# Mutating an antibody Fv against ClpS

The target was the Clp protease protein ClpS from Bacteroidota: MIFYNSIKDYENPKRQYEEEVLVLEDTDDVYKLIVHNDDVHTFDYVIDSLVEICKHTLEQAEQCTILIHYKGKCTVKTGSMELLKPMHEKLISRELTSEIV

The starting Fv, numbered sequentially along its heavy (H:) and light (L:) chains, was: VH: QVQLQQSGPRLVRPSQTLSLTCAISGDSISKVLNLWSWIRQSPSRGLEWLGRTFVHDPEDNDYAVSVKSRITVNPDTSRNQFTLQLNSVTPEDTALYYCAREDFDRDSSGGGAFQYWGQGTLVTVSS VL: QSALTQPASVSGSPGQSITISCTGTSSDIGRYDYVNWYQQHPDKAPKVLLYEVSKRPSGVSSRFSGSKSGNTASLTISGLQAEDQADYHCSSLTSSGLTVFGGGTKLTVL

Backbone model:
């Protein structure tokens, strides 16, 4: 059983440990796709990118965009490397700063 | 028309907790792209931003370093309001307190500006 | 002390231009274009004059302009008028995501 907490799970080491504890009978690694603030792109550009690439609802993209701006980064998706890698590559192609951890 | 209506006591004794409420009309505190802050003003320090709440993520609230150990800002979506609690006050906390909404230009990469302000509450901390 | 430094007072005569400075650091004004300016008349809440260094909200006169160089932002008021007599505040966002204000500048119109 895998739990995802993509909107509220921005860079918090304690939350990473809590997520790992909740994976009881599934030992598959769960990765985080993180977007970092770049101070270049508009709020609308970031919002539209998250909706189109990460399949966010408008509200999820808005929440993440605000956190990216004020907190410096936000976890925009969690899941397997197979899920996240194409999203990461599309974010990079849009000149956004992202990483998988 | 957006209005921010403040309420709370105007006299607080040292070591007590200062509690203020900001009630919102003409807007919903639940809107994601608006952020809500407390700001105070005194002759000696001018305007001083105290903190902001991320209504859907209040564990991520930002607080000014000077008050971080004593401050809590709580959103209440059911009442369309947010509160300031400032613990262990001293006479140096005497100020005119404002609540404010931080507005963004979505077609920008910048931080927001405080477009809407409450009426102000002069709080005196004195024996 | 205020995180951003403004002169305590500035004065000018009607029709003149004046400039108010706001100096911060490489971690706020020097890093970002998130400088806002507020005008405050006595017994009133502050009102946004400029945001993002130089952008004017609807209804703000083109007599108000803003600029930034290095760690210093500037508000320029041209064609000074009696009603411009007020307090002026700058603000910025820091690299830690916090908001900081300047100490304020009292503008006197002579």
């Amino acid at each position: 059983m895998i739990f995802y907490n993509s909107i509220k799970d921005y860079e918090n080491p304690k939350r990473q440990y809590e997520e790992e504890v909740l994976v009881l009978e599934d030992t598959d690694d769960v990765y985080k796709l993180i977007v970092h603030n770049d101070d270049v792109h508009t709020f609308d550009y970031v919002i539209d990118s998250l909706v189109e690439i990460c399949k966010h609802t408008l509200e999820q993209a808005e929440q993440c965009t605000i956190l990216i701006h004020y907190k410096g980064k936000c976890t925009v998706k969690t899941g397997s490397m197979e899920l996240l890698k194409p999203m990461h590559e599309k974010l990079i192609s849009r000149e956004l700063t992202s990483e998988i951890v | 028309q957006v209005q921010l209506q403040q309420s709370g006591p105007r006299l607080v004794r040292p070591s007590q907790t200062l509690s203020l409420t900001c009630a919102i009309s003409g807007d919903s505190i639940s809107k994601v792209l608006n952020l809500w802050s407390w700001i105070r003003q005194s002759p000696s320090r001018g305007l001083e931003w105290l903190g902001r709440t991320f209504v859907h993520d209040p564990e991520d609230n930002d607080y000014a370093v000077s008050v971080k150990s004593r401050i809590t800002v709580n959103p209440d979506t059911s009442r369309n309001q947010f509160t300031l609690q400032l613990n262990s006050v001293t006479p140096e906390d005497t100020a005119l307190y404002y609540c404010a909404r931080e507005d963004f230009d979505r077609d920008s990469s910048g931080g927001g500006a405080f477009q809407y302000w409450g009426q102000g509450t002069l709080v005196t901390v004195s024996s | 002390q205020s995180a951003l430094t403004q002169p305590a007072s500035v004065s000018g005569s009607p029709g003149q231009s004046i400039t108010i400075s706001c100096t911060g650091t490489s971690s706020d004004i020097g890093r970002y274009d998130y400088v806002n300016w507020y005008q405050q008349h006595p017994d009133k809440a502050p009102k946004v004059l400029l945001y993002e260094v130089s952008k004017r909200p609807s209804g703000v006169s083109s007599r108000f302009s803003g600029s930034k160089s290095g760690n210093t932002a500037s508000l320029t008021i041209s064609g000074l008028q009696a009603e411009d007599q007020a307090d002026y505040h700058c603000s910025s966002l820091t690299s830690s995501g916090l908001t900081v204000f300047g100490g304020g500048t009292k503008l006197t119109v002579l």

All structures and outcomes here were computationally predicted, not measured.

## Trial 1: H:F54Q/H:E59D/H:G110W

Modelled with the target, H:F54Q/H:E59D/H:G110W seemed a far weaker binder than the starting design. No reliable pose emerged. H:Phe54 had rested against target Ile66, Leu67 and Tyr70, while H:Glu59 had no steady partner and H:Gly110 only grazed the surface. Lost aromatic packing or crowding by tryptophan could have been responsible.

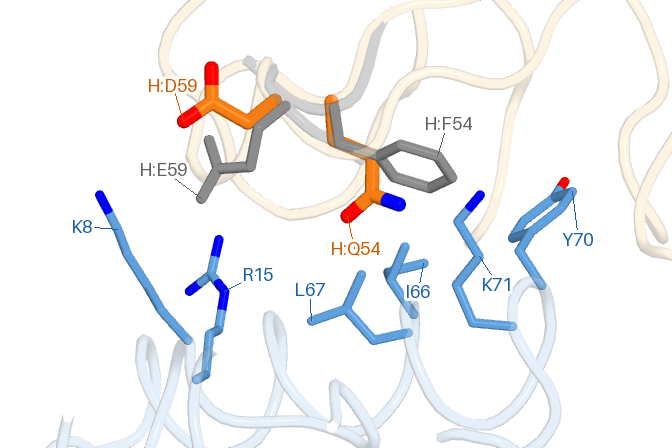
H:F54Q/H:E59D overlaid on the earlier pose near target Ile66, Leu67 and Tyr70, with old side chains gray, new ones orange and target residues blue. Dashes in these pictures mark polar contacts in a single prediction; the text goes by what most predictions agree on, which may be fewer bonds.

## Trial 2: H:S109D/L:Y32W/L:Y34F

The predicted binding outlook for H:S109D/L:Y32W/L:Y34F was strongly negative. All three original residues had contacted target Asp39, with H:Ser109 and L:Tyr34 forming hydrogen bonds. The variant could not be placed confidently, but removing hydroxyls and adding negative charge beside an aspartate was plausibly costly.

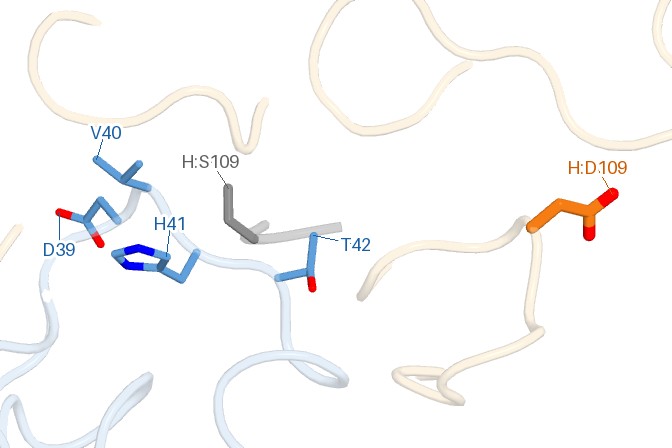
H:S109D overlaid on the earlier pose beside target Asp39 and Val40.

## Trial 3: H:R106N/H:S109Y/L:Y34F

With H:R106N/H:S109Y/L:Y34F, predicted affinity fell sharply. H:Arg106, in CDR-H3, had formed salt bridges with target Asp44 and Glu62, which neutral asparagine could not replace. Both hydrogen-bond partners of target Asp39 changed too, and the pose was uncertain, so no single cause stood out.

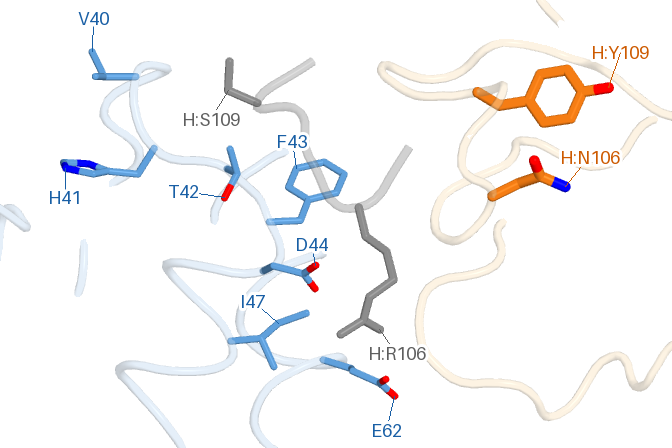
H:R106N/H:S109Y overlaid on the earlier pose near target Val40, Asp44 and Glu62.

## Trial 4: H:R106I

In brief, the prediction for H:R106I was far worse. This mutation alone left no dependable pose. Isoleucine offered neither arginine's reach nor its charge, suggesting that target Asp44 and Glu62 needed a long, positive partner.

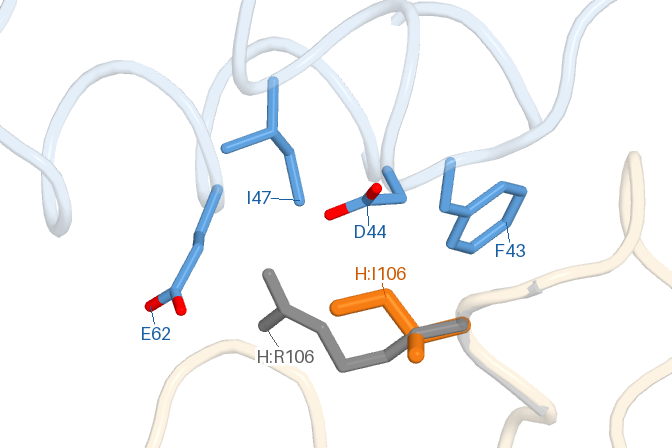
H:R106I with target Phe43, Asp44, Ile47 and Glu62.

## Trial 5: H:G111P

For H:G111P, computed binding was weaker than that of the running best. A backbone hydrogen bond to target His69 gave way to packing, and H:Ser109 lost its bond to the backbone of target Asp39. Proline's rigid ring may have strained this stretch of CDR-H3.

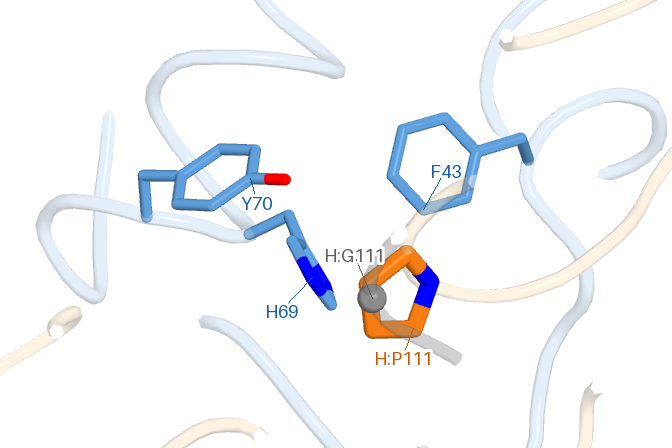
H:G111P with target Phe43, His69 and Tyr70.

## Trial 6: H:L33N

The modelled H:L33N variant appeared to bind more weakly. In CDR-H1, leucine had lain against target Glu62 and Ile66, whereas asparagine found no steady contact, probably being too polar for that patch. H:Val32 gained packing with target Glu59, but H:Ser109 again lost its hydrogen bond.

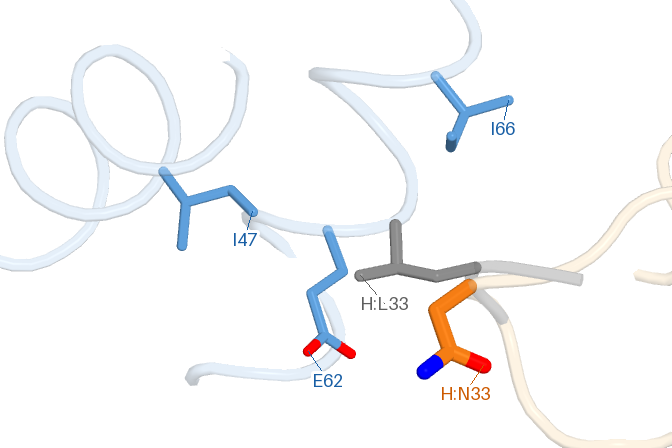
H:L33N with target Ile47, Glu62 and Ile66.

## Trial 7: H:S108L/H:G110Q/L:G97I

The computed binding outlook for H:S108L/H:G110Q/L:G97I was much poorer. H:Ser108 had shared a backbone hydrogen bond with target Phe43, while both glycines skimmed the target. Larger side chains may not have fitted, though no trustworthy pose was available to confirm this.

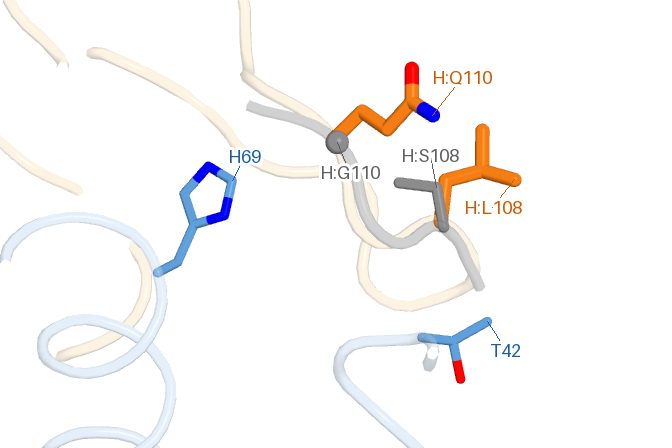
H:S108L/H:G110Q with target Thr42 and His69.

## Trial 8: H:D57N/H:D60S/H:E102V

With H:D57N/H:D60S/H:E102V, predicted affinity rose, and this variant became the running best. In CDR-H2, H:Asn57 settled against target Leu67, and H:Ser60 kept the backbone bond to target Lys71. H:Val102 gave up glutamate's hydrogen bond to target Tyr70.

Elsewhere, H:Arg106 switched a salt bridge from target Glu62 to Asp48, and the H:Gly110 backbone bonded to target His69, while hydrogen bonds from H:Arg106 to target Phe43 and H:Ser109 to target Asp39 disappeared. Shedding three negative charges may have suited this acidic target, but no mutation was tested alone.

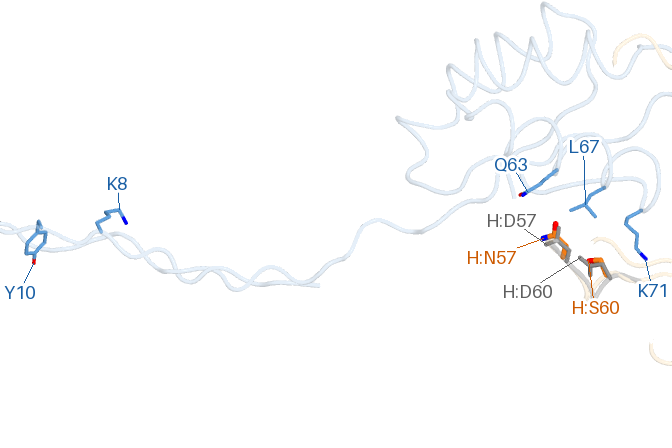
H:D57N/H:D60S with target Gln63, Leu67 and Lys71.

## Trial 9: H:G111S

In a word, the prediction for H:G111S was neutral, and it was not kept. In this background, neither glycine nor serine contacted the target steadily, so a small replacement was apparently tolerated. H:Arg106 regained its backbone bond to target Phe43 without evident benefit.

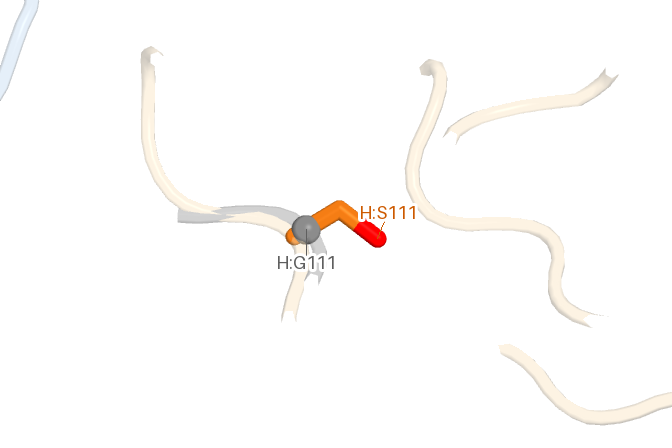
H:G111S, with the old binder overlaid on the new pose.

## Trial 10: H:R106N

Binding of H:R106N was predicted to be weaker than that of the running best. Arginine had paired with target Asp44 and Asp48 and leaned on Ile47; asparagine held none of these. The pose shifted, breaking backbone bonds from H:Ser108 and H:Gly110 and the salt bridge between L:Arg31 and target Asp39. This suggested that H:Arg106 anchored the loop.

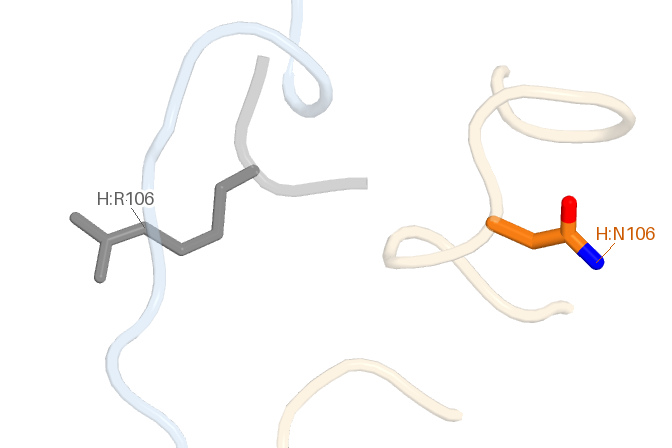
H:R106N, with the old binder overlaid on the new pose.

## Trial 11: H:S30K/H:S60K/L:L93Y

Modelled in complex, H:S30K/H:S60K/L:L93Y seemed a weaker binder. H:Lys30 found no partner, but H:Lys60 added packing with target Leu67, and L:Tyr93 bonded to the backbone of target His69 and Tyr70. However, the pose moved: H:Phe54 left target Leu67, and H:Arg106 and H:Ser108 lost backbone bonds to target Asp44 and Phe43. Those losses probably outweighed the gains.

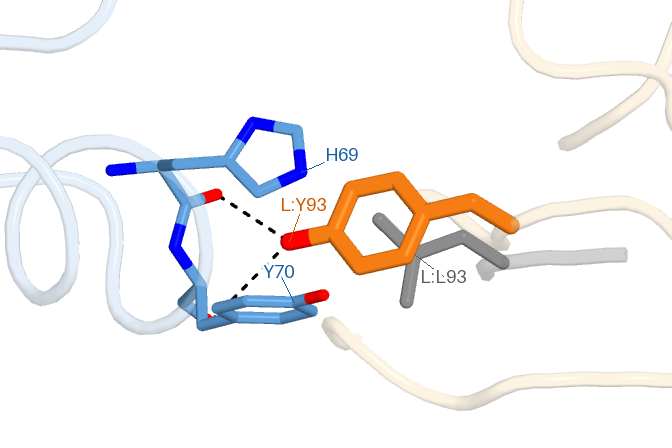
L:L93Y with target His69 and Tyr70.

## Trial 12: H:S60L/H:F104N/H:S109P

The predicted binding outlook for H:S60L/H:F104N/H:S109P was positive, and all three mutations were carried forward. H:Leu60 added hydrophobic contact with target Leu67 while keeping its backbone bond. H:Asn104 stayed against target Phe43, trading phenylalanine's packing with Ile66 and Tyr70 for a hydrogen bond to Tyr70. H:Pro109, like the serine before it, only brushed the target. Better packing or a stiffer loop may have helped, but their contributions could not be separated.

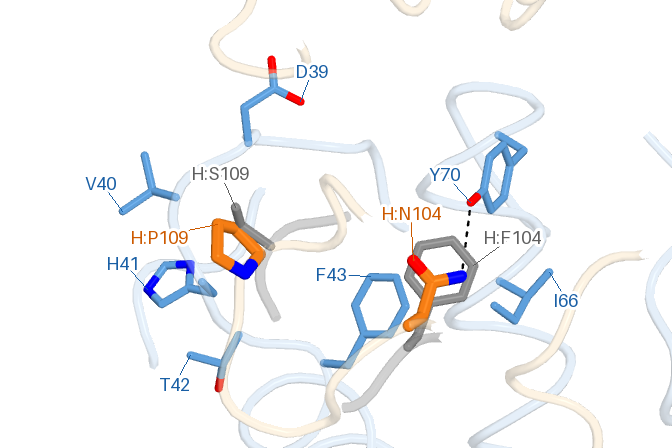
H:F104N/H:S109P near target Val40, Phe43 and Tyr70, with the old binder overlaid on the new pose.

## Trial 13: H:L35W/H:R52L/H:E59R

With H:L35W/H:R52L/H:E59R, expected affinity dropped steeply. H:Leu35 had touched target Ile66 and, together with H:Arg52, flanked target Tyr70; H:Glu59 had no stable contact. Reshaping that tyrosine's surroundings may have spoiled the fit, although the variant's placement remained unresolved.

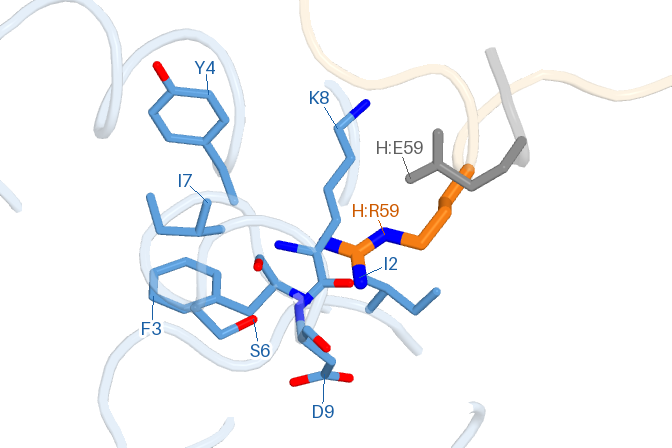
H:E59R overlaid on the earlier pose near target Ile7, Lys8 and Asp9.

## Trial 14: H:G111L/L:Y34F/L:L93K

Put briefly, H:G111L/L:Y34F/L:L93K was predicted to be far worse. H:Leu111 made no lasting contact, and L:Phe34 lacked the hydroxyl that had bonded to target Asp39. L:Lys93 gained a salt bridge to Asp39 and a bond to the target's His69 backbone, but lost packing with Tyr70. Confining a charge where leucine had sat may have added to the cost.

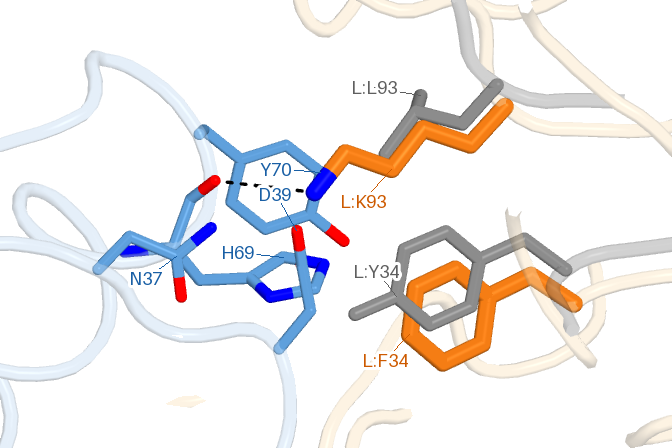
L:Y34F/L:L93K with target Asp39, His69 and Tyr70.

## Trial 15: H:N104P

For H:N104P, computed binding was stronger than that of the running best, and the mutation was kept. Proline remained against target Phe43 but gave up the hydrogen bond to Tyr70, while H:Pro109 now nestled against target Asp39 and Val40. Proline may have held CDR-H3 in a better-fitting shape.

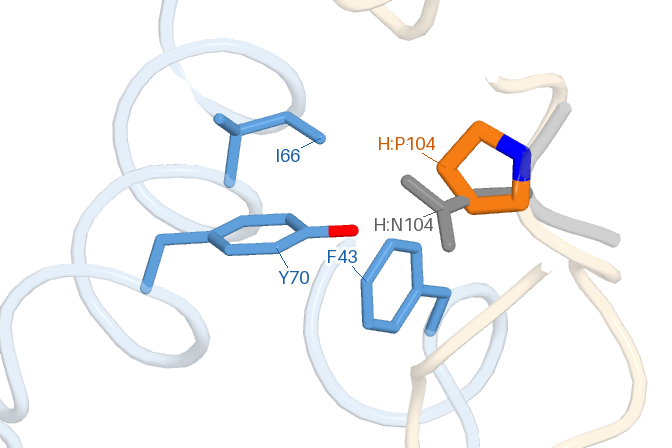
H:N104P with target Phe43, Ile66 and Tyr70.

## The resulting design: H:D57N/H:D60L/H:E102V/H:F104P/H:S109P

The overall best design, confidently modelled and predicted to bind far better than the start, was: VH: QVQLQQSGPRLVRPSQTLSLTCAISGDSISKVLNLWSWIRQSPSRGLEWLGRTFVHNPELNDYAVSVKSRITVNPDTSRNQFTLQLNSVTPEDTALYYCARVDPDRDSPGGGAFQYWGQGTLVTVSS VL: QSALTQPASVSGSPGQSITISCTGTSSDIGRYDYVNWYQQHPDKAPKVLLYEVSKRPSGVSSRFSGSKSGNTASLTISGLQAEDQADYHCSSLTSSGLTVFGGGTKLTVL

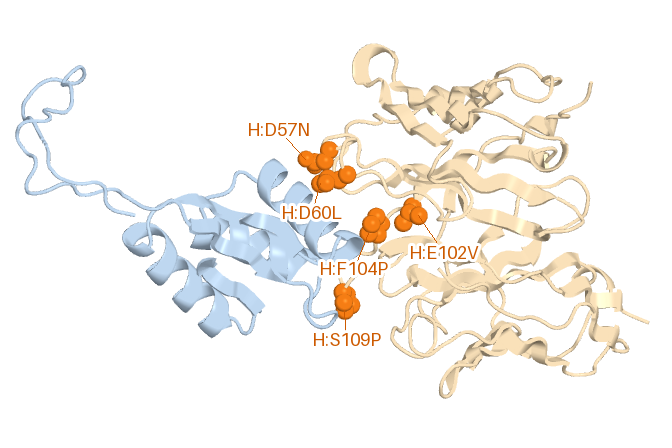
The final complex, with the target pale blue, the binder pale orange and mutated side chains as orange spheres.

## What ClpS wanted from a binder

The predictions favored H:Arg106 facing the target's acidic patch around Asp44, with the CDR-H3 backbone bonded to target Phe43 and Asp44. Along the target helix from Glu62 to Lys71, they favored hydrophobic packing from H:Val32, H:Leu33, H:Leu35, H:Phe54 and L:Leu93. The best model also kept H:Asp62 paired with target Lys71 and the L:Tyr34 hydrogen bond to target Asp39.

H:Pro104 was favored over asparagine on its own, whereas H:Leu60, H:Pro109 and fewer acidic side chains were supported only in combinations. The predictions argued against isoleucine or asparagine at H:106, asparagine at H:33 and proline at H:111 and, less directly, against bulk at H:108 or H:110 and removing the L:Tyr34 hydroxyl.